Researcher: A methionine sits in a strand at this site, among leucines and loops. The target is a retroviral aspartyl protease from Chloroflexota: MGTFTVSLTVGNLETGATETVNALVDTGATYSMIPASVLERIGITPTRSRRLRIASGERVERQTALAFFETEGYEGEARVVFGPEGLYLLGATALEDMLLVVDPVSKRLVPEESLLT

The binder is a nanobody, numbered sequentially along its chain, and starts as: QVQLQESGGGLVQAGGSLRLSCAASGSSSPFALMGWYRQAPGKQRELVAVIYNGYTNYADSVKGRFTISRDNAKNTVYLQMDSLRPEDTAVYYCNAADDLLGPPEYWGQGTQVTVSS

The predicted pose of the binder on its target:
């Protein structure tokens, strides 16, 4: 199984403030997760709590917001979870909105267009 | 009850090595996220390293010198610290969470690391 990281720009949809981070591409995560300190630094405040299912099956509430995402010139808007320090995840909903998919052989993000029939 | 106990701290000369251990008790399963933080007197606690599945991430100041690892059978996380410098002097804290989205993080009591020049 190949895991890989990408340079990811996360942004405040209202102000345009951004920060670029190195994020783990994790298609098993529904939402992207960015440290709360980073989101707060660019002025993103929580807009909705979501009840999310953890591995035990228990549901927990987590703070989330909508954010701008960009990697390799591809852009999107998606919900992001306010997460712990040191962990940067680029999740499935952000990838879908950016129209990107994982190529597991090359360990790269490629345009979804390559999969259309 | 989950309890984290750090060990392996001490006094070491610059250029030396130490291996920190953090044993978890009161949990029947491995934590999803484990990590190490440190705090020097008069400074804020800072991230040193995290481990999530096979993904590891380090503070820039310790990359190439410190290695985080874990032993799920012993429910223990390690920090191998090589090429120690006086600025690595701090209290080192272990941190764990059941899930990235899970309930409050658990913290150990800390172990002192002192690096003399």
């Amino acid at each position: 199984m190949g895991t890989f990281t990408v340079s990811l720009t996360v942004g405040n949809l209202e102000t345009g403030a951004t920060e670029t981070v190195n994020a783990l591409v994790d298609t098993g995560a529904t939402y992207s997760m960015i440290p709360a300190s980073v989101l707060e630094r660019i002025g993103i405040t929580p807009t909705r709590s979501r009840r999310l299912r953890i591995a035990s099956g228990e549901r927990v509430e987590r703070q989330t917001a909508l954010a701008f995402f960009e990697t390799e010139g591809y852009e999107g808007e998606a919900r992001v979870v306010f997460g712990p320090e040191g962990l940067y995840l680029l999740g499935a909903t952000a990838l879908e909105d950016m129209l990107l998919v994982v190529d597991p052989v090359s360990k790269r993000l490629v345009p979804e267009e390559s999969l259309l029939t | 009850q989950v309890q984290l106990q750090e060990s392996g701290g001490g006094l070491v000369q610059a250029g030396g090595s130490l291996r920190l251990s953090c044993a978890a008790s009161g949990s029947s399963s491995p934590f999803a996220l484990m990590g190490w933080y440190r705090q020097a007197p008069g400074k804020q606690r800072e991230l040193v390293a995290v481990i999530y599945n096979g993904y590891t991430n380090y503070a820039d100041s310790v990359k190439g010198r410190f290695t985080i690892s874990r032993d799920n059978a012993k429910n223990t996380v390690y920090l191998q610290m090589d090429s120690l410098r006086p600025e690595d002097t701090a209290v080192y804290y272990c941190n764990a969470a059941d899930d990235l989205l899970g309930p409050p993080e658990y913290w150990g009591q800390g172990t002192q690391v002192t690096v003399s020049s």

Modeller: All structures and outcomes here come from computation, with nothing measured. Initially, the binder's CDR2 lies against target Leu24, Gly86 and Leu87, while CDR3 reaches target Met33, Ile54 and Arg62.

Researcher: What does swapping the binder's Ala97 for tyrosine do?

Modeller: Ala97Tyr is predicted to be beneficial and becomes the working design. This CDR3 alanine has no steady contact, whereas tyrosine reaches target Pro84. Aromatic rings pack well against proline, which probably explains the gain.

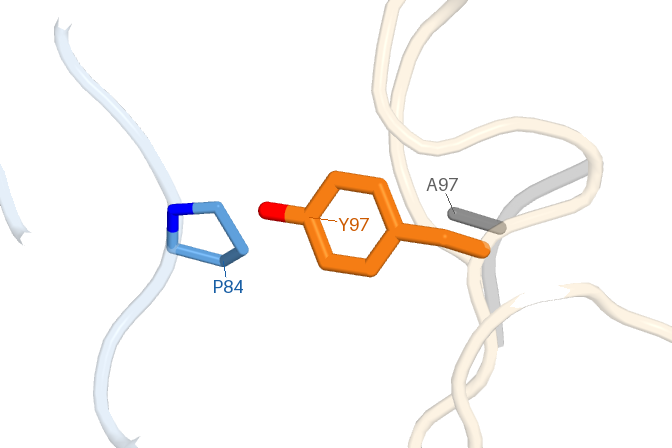
Ala97Tyr beside target Pro84, with the old side chain gray, the new one orange and target residues blue. Only one of the repeated predictions is pictured each time, with dashes for its possible hydrogen bonds; the description keeps to bonds found in a majority of the models.

Researcher: And Asn53Lys, Gly54Asp and Leu100Val together?

Modeller: That candidate comes out ahead in the prediction, so all three stay. In CDR2, Lys53 and Asp54 newly graze target Asp26 and Thr3, respectively. Val100 keeps leucine's packing on target Met33 and Leu87 but lacks its backbone hydrogen bond to target Arg62. Binder Tyr55 gains a hydrogen bond to target Gly86's backbone, and binder Leu101 reaches target Ile54. No single swap can take the credit.

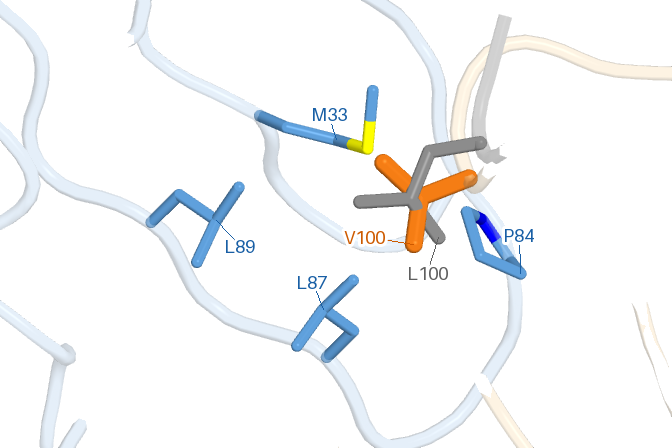
Leu100Val with target Met33, Pro84, Leu87 and Leu89.

Researcher: What about Ser28Lys in CDR1?

Modeller: It is predicted to be neutral and is not kept. Neither side chain steadily touches the target.

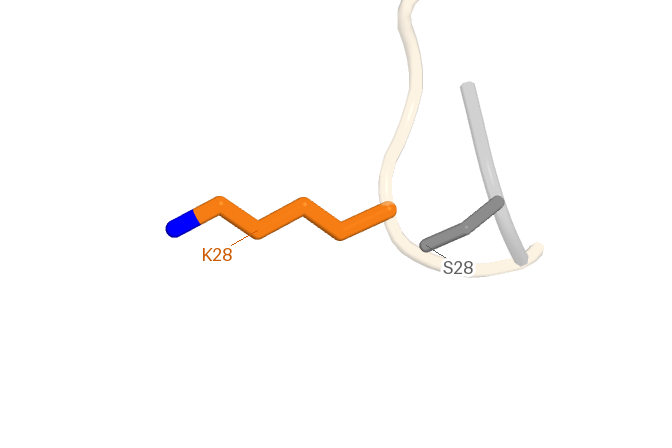
Ser28Lys, with no target residue close enough to draw.

Researcher: How do Asn57Tyr and Val100Trp fare?

Modeller: They are far less likely to bind, by the model, and yield no reliable pose. In the working design, Asn57 hydrogen-bonds to target Gly86's backbone and Val100 rests on target Met33 and Leu87. Large rings may not fit there.

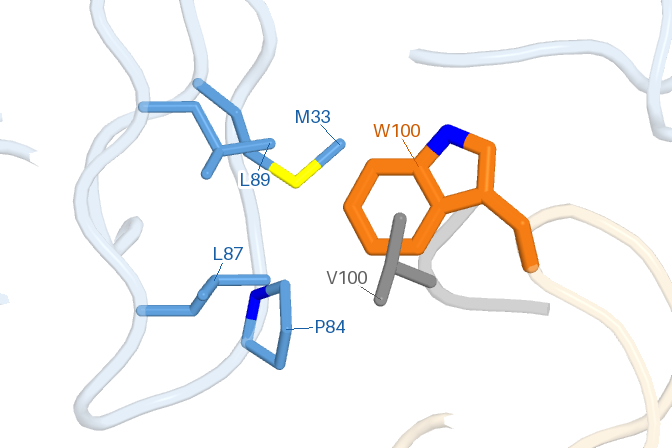
Val100Trp laid onto the earlier pose, near target Met33, Leu87 and Leu89.

Researcher: Leu33Trp with Tyr52Trp?

Modeller: The pair is predicted to be very harmful, and its placement is uncertain. Leu33 in CDR1 normally meets target Pro84, and Tyr52 in CDR2 covers target Leu24 and Leu87. The tryptophans may crowd that surface.

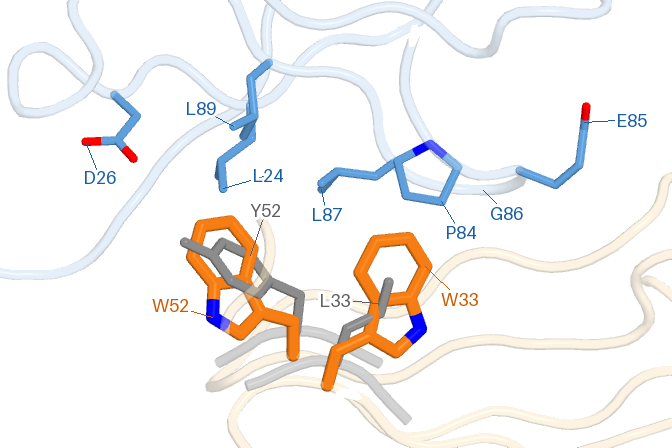
Tyr52Trp and Leu33Trp near target Leu24, Pro84 and Leu87.

Researcher: What about Asn57Arg, Asp99Asn and Val100Leu?

Modeller: These fall far behind in the prediction. Arg57 packs against target Gly86 and Tyr88, and Asn99 stays on target Ile54, but their predecessors' hydrogen bonds to the target backbone at Gly86 and Ala55 vanish, as does binder Tyr55's. Leu100 trades target Leu87 for Leu89. The lost bonds are a plausible cause.

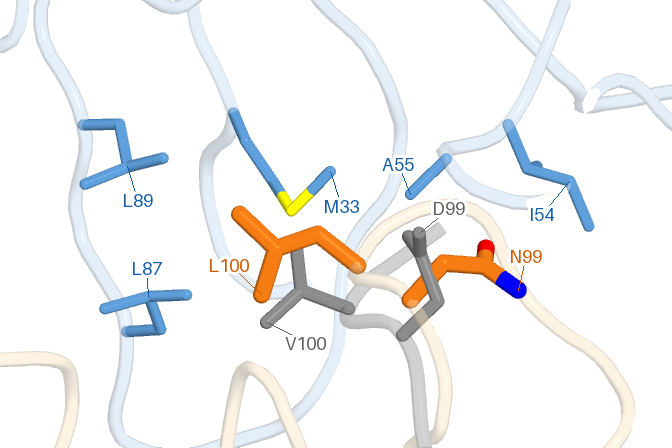
Val100Leu and Asp99Asn with target Met33, Ile54, Ala55, Leu87 and Leu89.

Researcher: And Leu33Trp alone?

Modeller: It is predicted to be deleterious. Tryptophan keeps leucine's contact with target Pro84 and adds Leu87, so the contacts don't explain the loss.

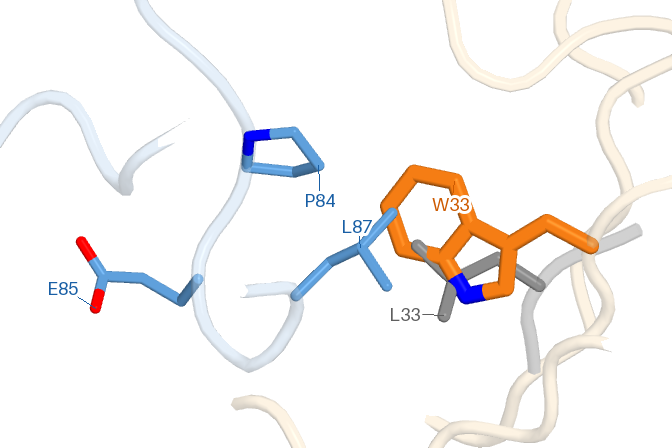
Leu33Trp beside target Pro84, Glu85 and Leu87.

Researcher: Val100Leu alone?

Modeller: That is predicted to be harmless, without gain, so valine stays. Both pack on target Met33 and Leu87. Leucine's backbone bonds to target Arg62, while binder Tyr55 loses its bond to target Gly86. This suggests the earlier triple swap's loss involves position 57 or 99.

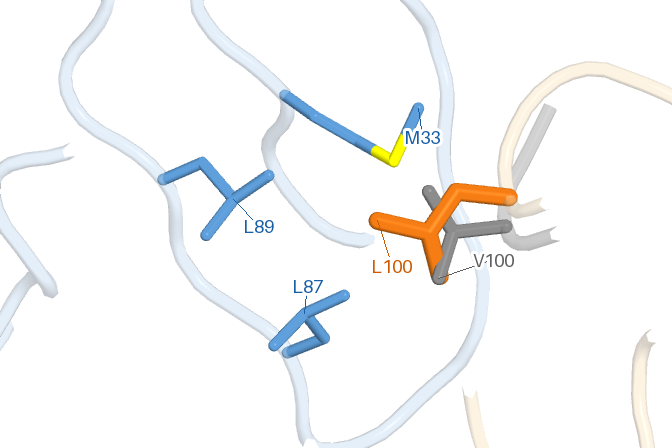
Val100Leu with target Met33, Leu87 and Leu89.

Researcher: What do Phe31Met and Glu105Ser do?

Modeller: They are predicted to be helpful and join the working design. Neither position, in CDR1 and CDR3 respectively, steadily touches the target before or after, so contacts offer no explanation.

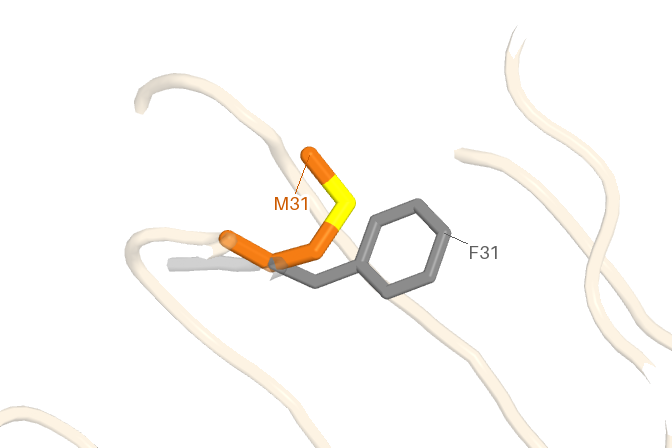
Phe31Met, with no target residue near enough to draw.

Researcher: Leu33Phe with Tyr52Thr?

Modeller: The prediction puts this candidate far behind, with no trustworthy pose. Threonine is probably too short to replace Tyr52's ring across target Leu24, Leu87 and Leu89, though phenylalanine may also sit poorly where Leu33 meets target Pro84.

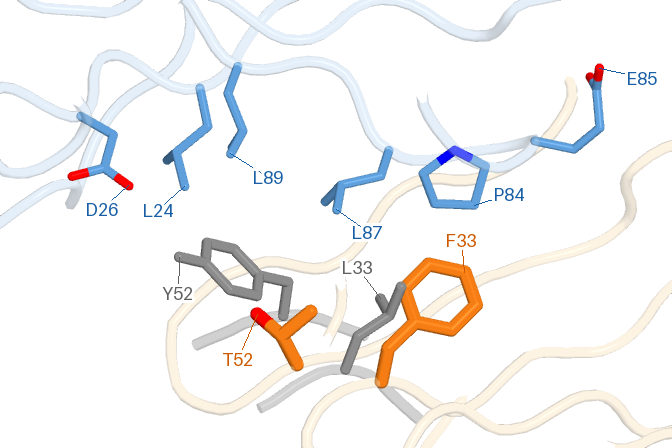
Tyr52Thr and Leu33Phe near target Leu24, Pro84, Leu87 and Leu89.

Researcher: How about Tyr55Thr and Tyr97Phe?

Modeller: Together they are less likely to bind, by the model. Tyr55 lies on target Thr5, Leu24 and Leu87 and bonds to Gly86's backbone; threonine only brushes Thr5 and Leu24. Phe97 still meets target Pro84. Binder Asp54 gains a hydrogen bond to target Thr3 and binder Asn57 reaches target Tyr88, apparently without compensating. Either swap could be responsible.

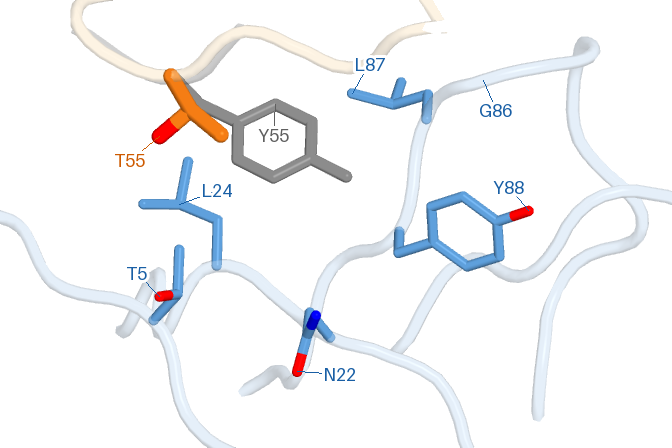
Tyr55Thr with target Thr5, Leu24, Gly86 and Leu87.

Researcher: Leu33Gln with Asp99Pro?

Modeller: These are predicted to be strongly deleterious, and the pose is unreliable. Glutamine puts a polar group where leucine meets target Pro84. Proline may distort CDR3 where Asp99 bonds to target Ala55's backbone.

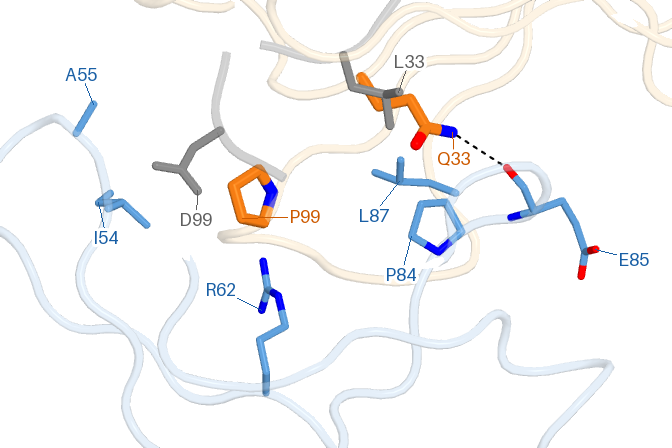
Leu33Gln and Asp99Pro near target Ile54, Ala55 and Pro84.

Researcher: And Asp99Glu with Leu101Phe?

Modeller: This candidate comes out behind in the prediction. The longer Glu99 touches target Ile54 and Ala55 but loses the hydrogen bond. Phe101 keeps target Met33 and gains Pro84, giving up Leu52, Ile54 and its backbone bond to Arg62. Both original shapes seem to fit better, though their effects aren't separated.

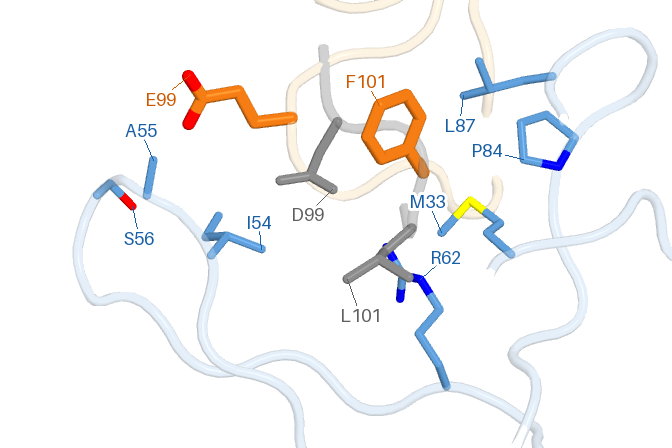
Leu101Phe and Asp99Glu, with the old binder laid onto the new pose, near target Met33, Ile54, Ala55 and Arg62.

Researcher: Tyr55Thr with Val100Ala?

Modeller: They are predicted to be very harmful. Of tyrosine's partners, Thr55 retains only target Leu24. Ala100 merely skims target Met33, Pro84 and Leu87, and lacks the backbone bond to target Arg62 that Val100 now makes. Shrinking both probably leaves the hydrophobic surface poorly covered.

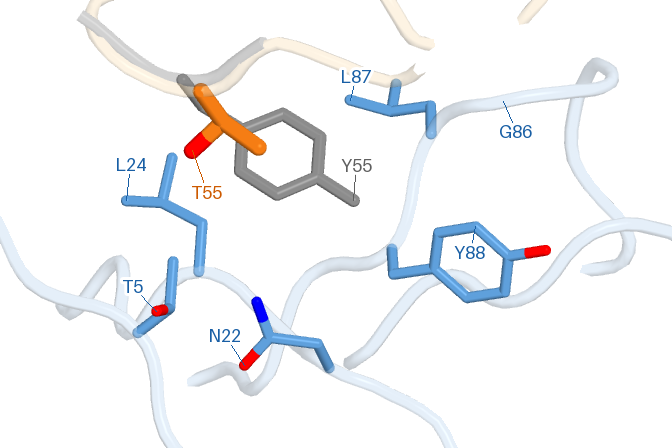
Tyr55Thr near target Thr5, Leu24 and Leu87.

Researcher: What about Tyr55Asn alone?

Modeller: It comes out level in the prediction, and tyrosine stays. Asparagine also retains only target Leu24, so tyrosine's other contacts appear dispensable. The threonine candidates may therefore suffer from their accompanying swaps, or from threonine itself.

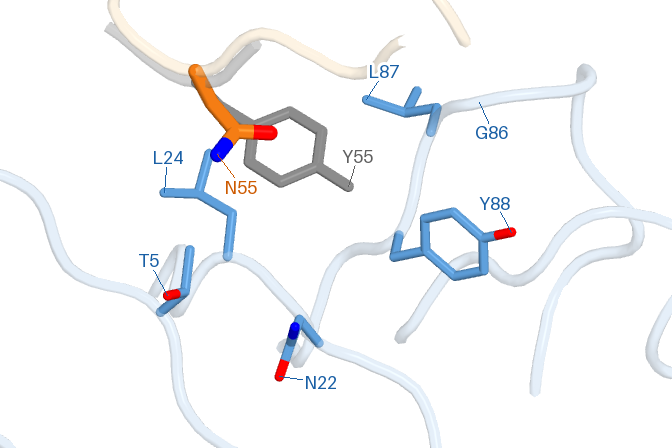
Tyr55Asn near target Thr5, Leu24 and Leu87.

Researcher: Gly102Leu with Pro104Glu, in CDR3?

Modeller: This candidate is more likely to bind, by the model, and becomes the working design. Glycine only grazes target Ile54 and Arg62, whereas leucine packs against Ile54. Position 104 makes no steady contact either way. Binder Leu33 gains target Leu87, while binder Tyr55 and Val100 lose their bonds to target Gly86 and Arg62. Added hydrophobic packing may outweigh those losses, but neither swap is isolated.

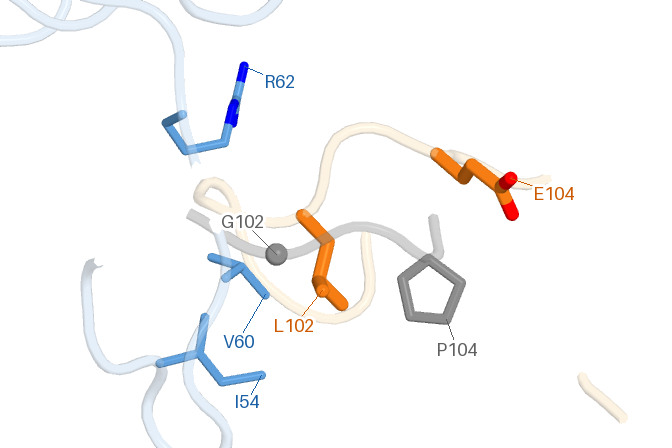
Gly102Leu and Pro104Glu with target Ile54, Val60 and Arg62.

Researcher: And Leu33Met with Asp99Tyr?

Modeller: The pair lands far behind in the prediction. Met33 on the binder keeps leucine's contacts with target Pro84 and Leu87, and binder Leu102 gains target Val60. Tyr99 packs on target Ile54 and Ala55 but loses aspartate's hydrogen bond, a plausible cause.

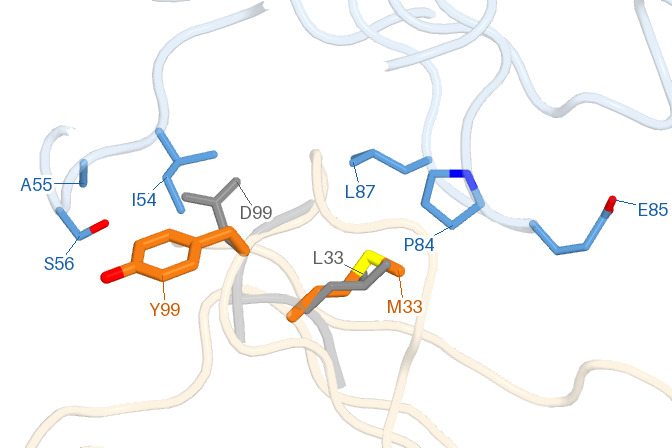
Asp99Tyr and Leu33Met near target Ile54, Ala55, Pro84 and Leu87.

Researcher: Which design is best overall?

Modeller: The one carrying Phe31Met, Asn53Lys, Gly54Asp, Ala97Tyr, Leu100Val, Gly102Leu, Pro104Glu and Glu105Ser. It is far ahead of the start in the prediction, with a confidently modelled interface: QVQLQESGGGLVQAGGSLRLSCAASGSSSPMALMGWYRQAPGKQRELVAVIYKDYTNYADSVKGRFTISRDNAKNTVYLQMDSLRPEDTAVYYCNAYDDVLLPESYWGQGTQVTVSS

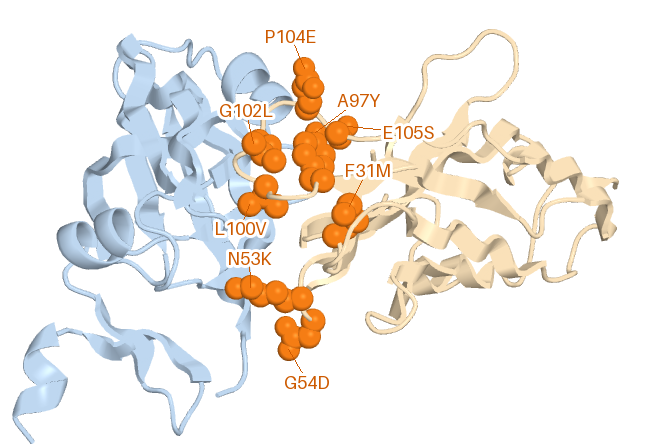
The final complex, target pale blue and binder pale orange, with changed side chains as orange spheres.

Researcher: So what does this target want from a binder?

Modeller: The predictions favor aliphatic side chains in CDR3: valine or leucine at 100 against target Met33 and Leu87, Leu101 against target Met33, Leu52 and Ile54, and Leu102 against target Ile54. They favor binder Tyr97 and Leu33 on target Pro84, and binder Tyr52 across target Leu24, Leu87 and Leu89.

Short polar side chains appear to anchor this packing, with binder Asn57 and Asp99 bonding to the target backbone at Gly86 and Ala55. In the final model, binder Lys53 forms a salt bridge with target Asp26, and binder Asp54 hydrogen-bonds to target Thr3. Binder position 55 accepts tyrosine or asparagine.

The predictions disfavor tryptophan at binder position 33. On evidence from combined swaps only, they also argue against replacing binder Tyr52, Asn57, Asp99 or Leu101, putting threonine at 55, or making position 100 as small as alanine or as large as tryptophan.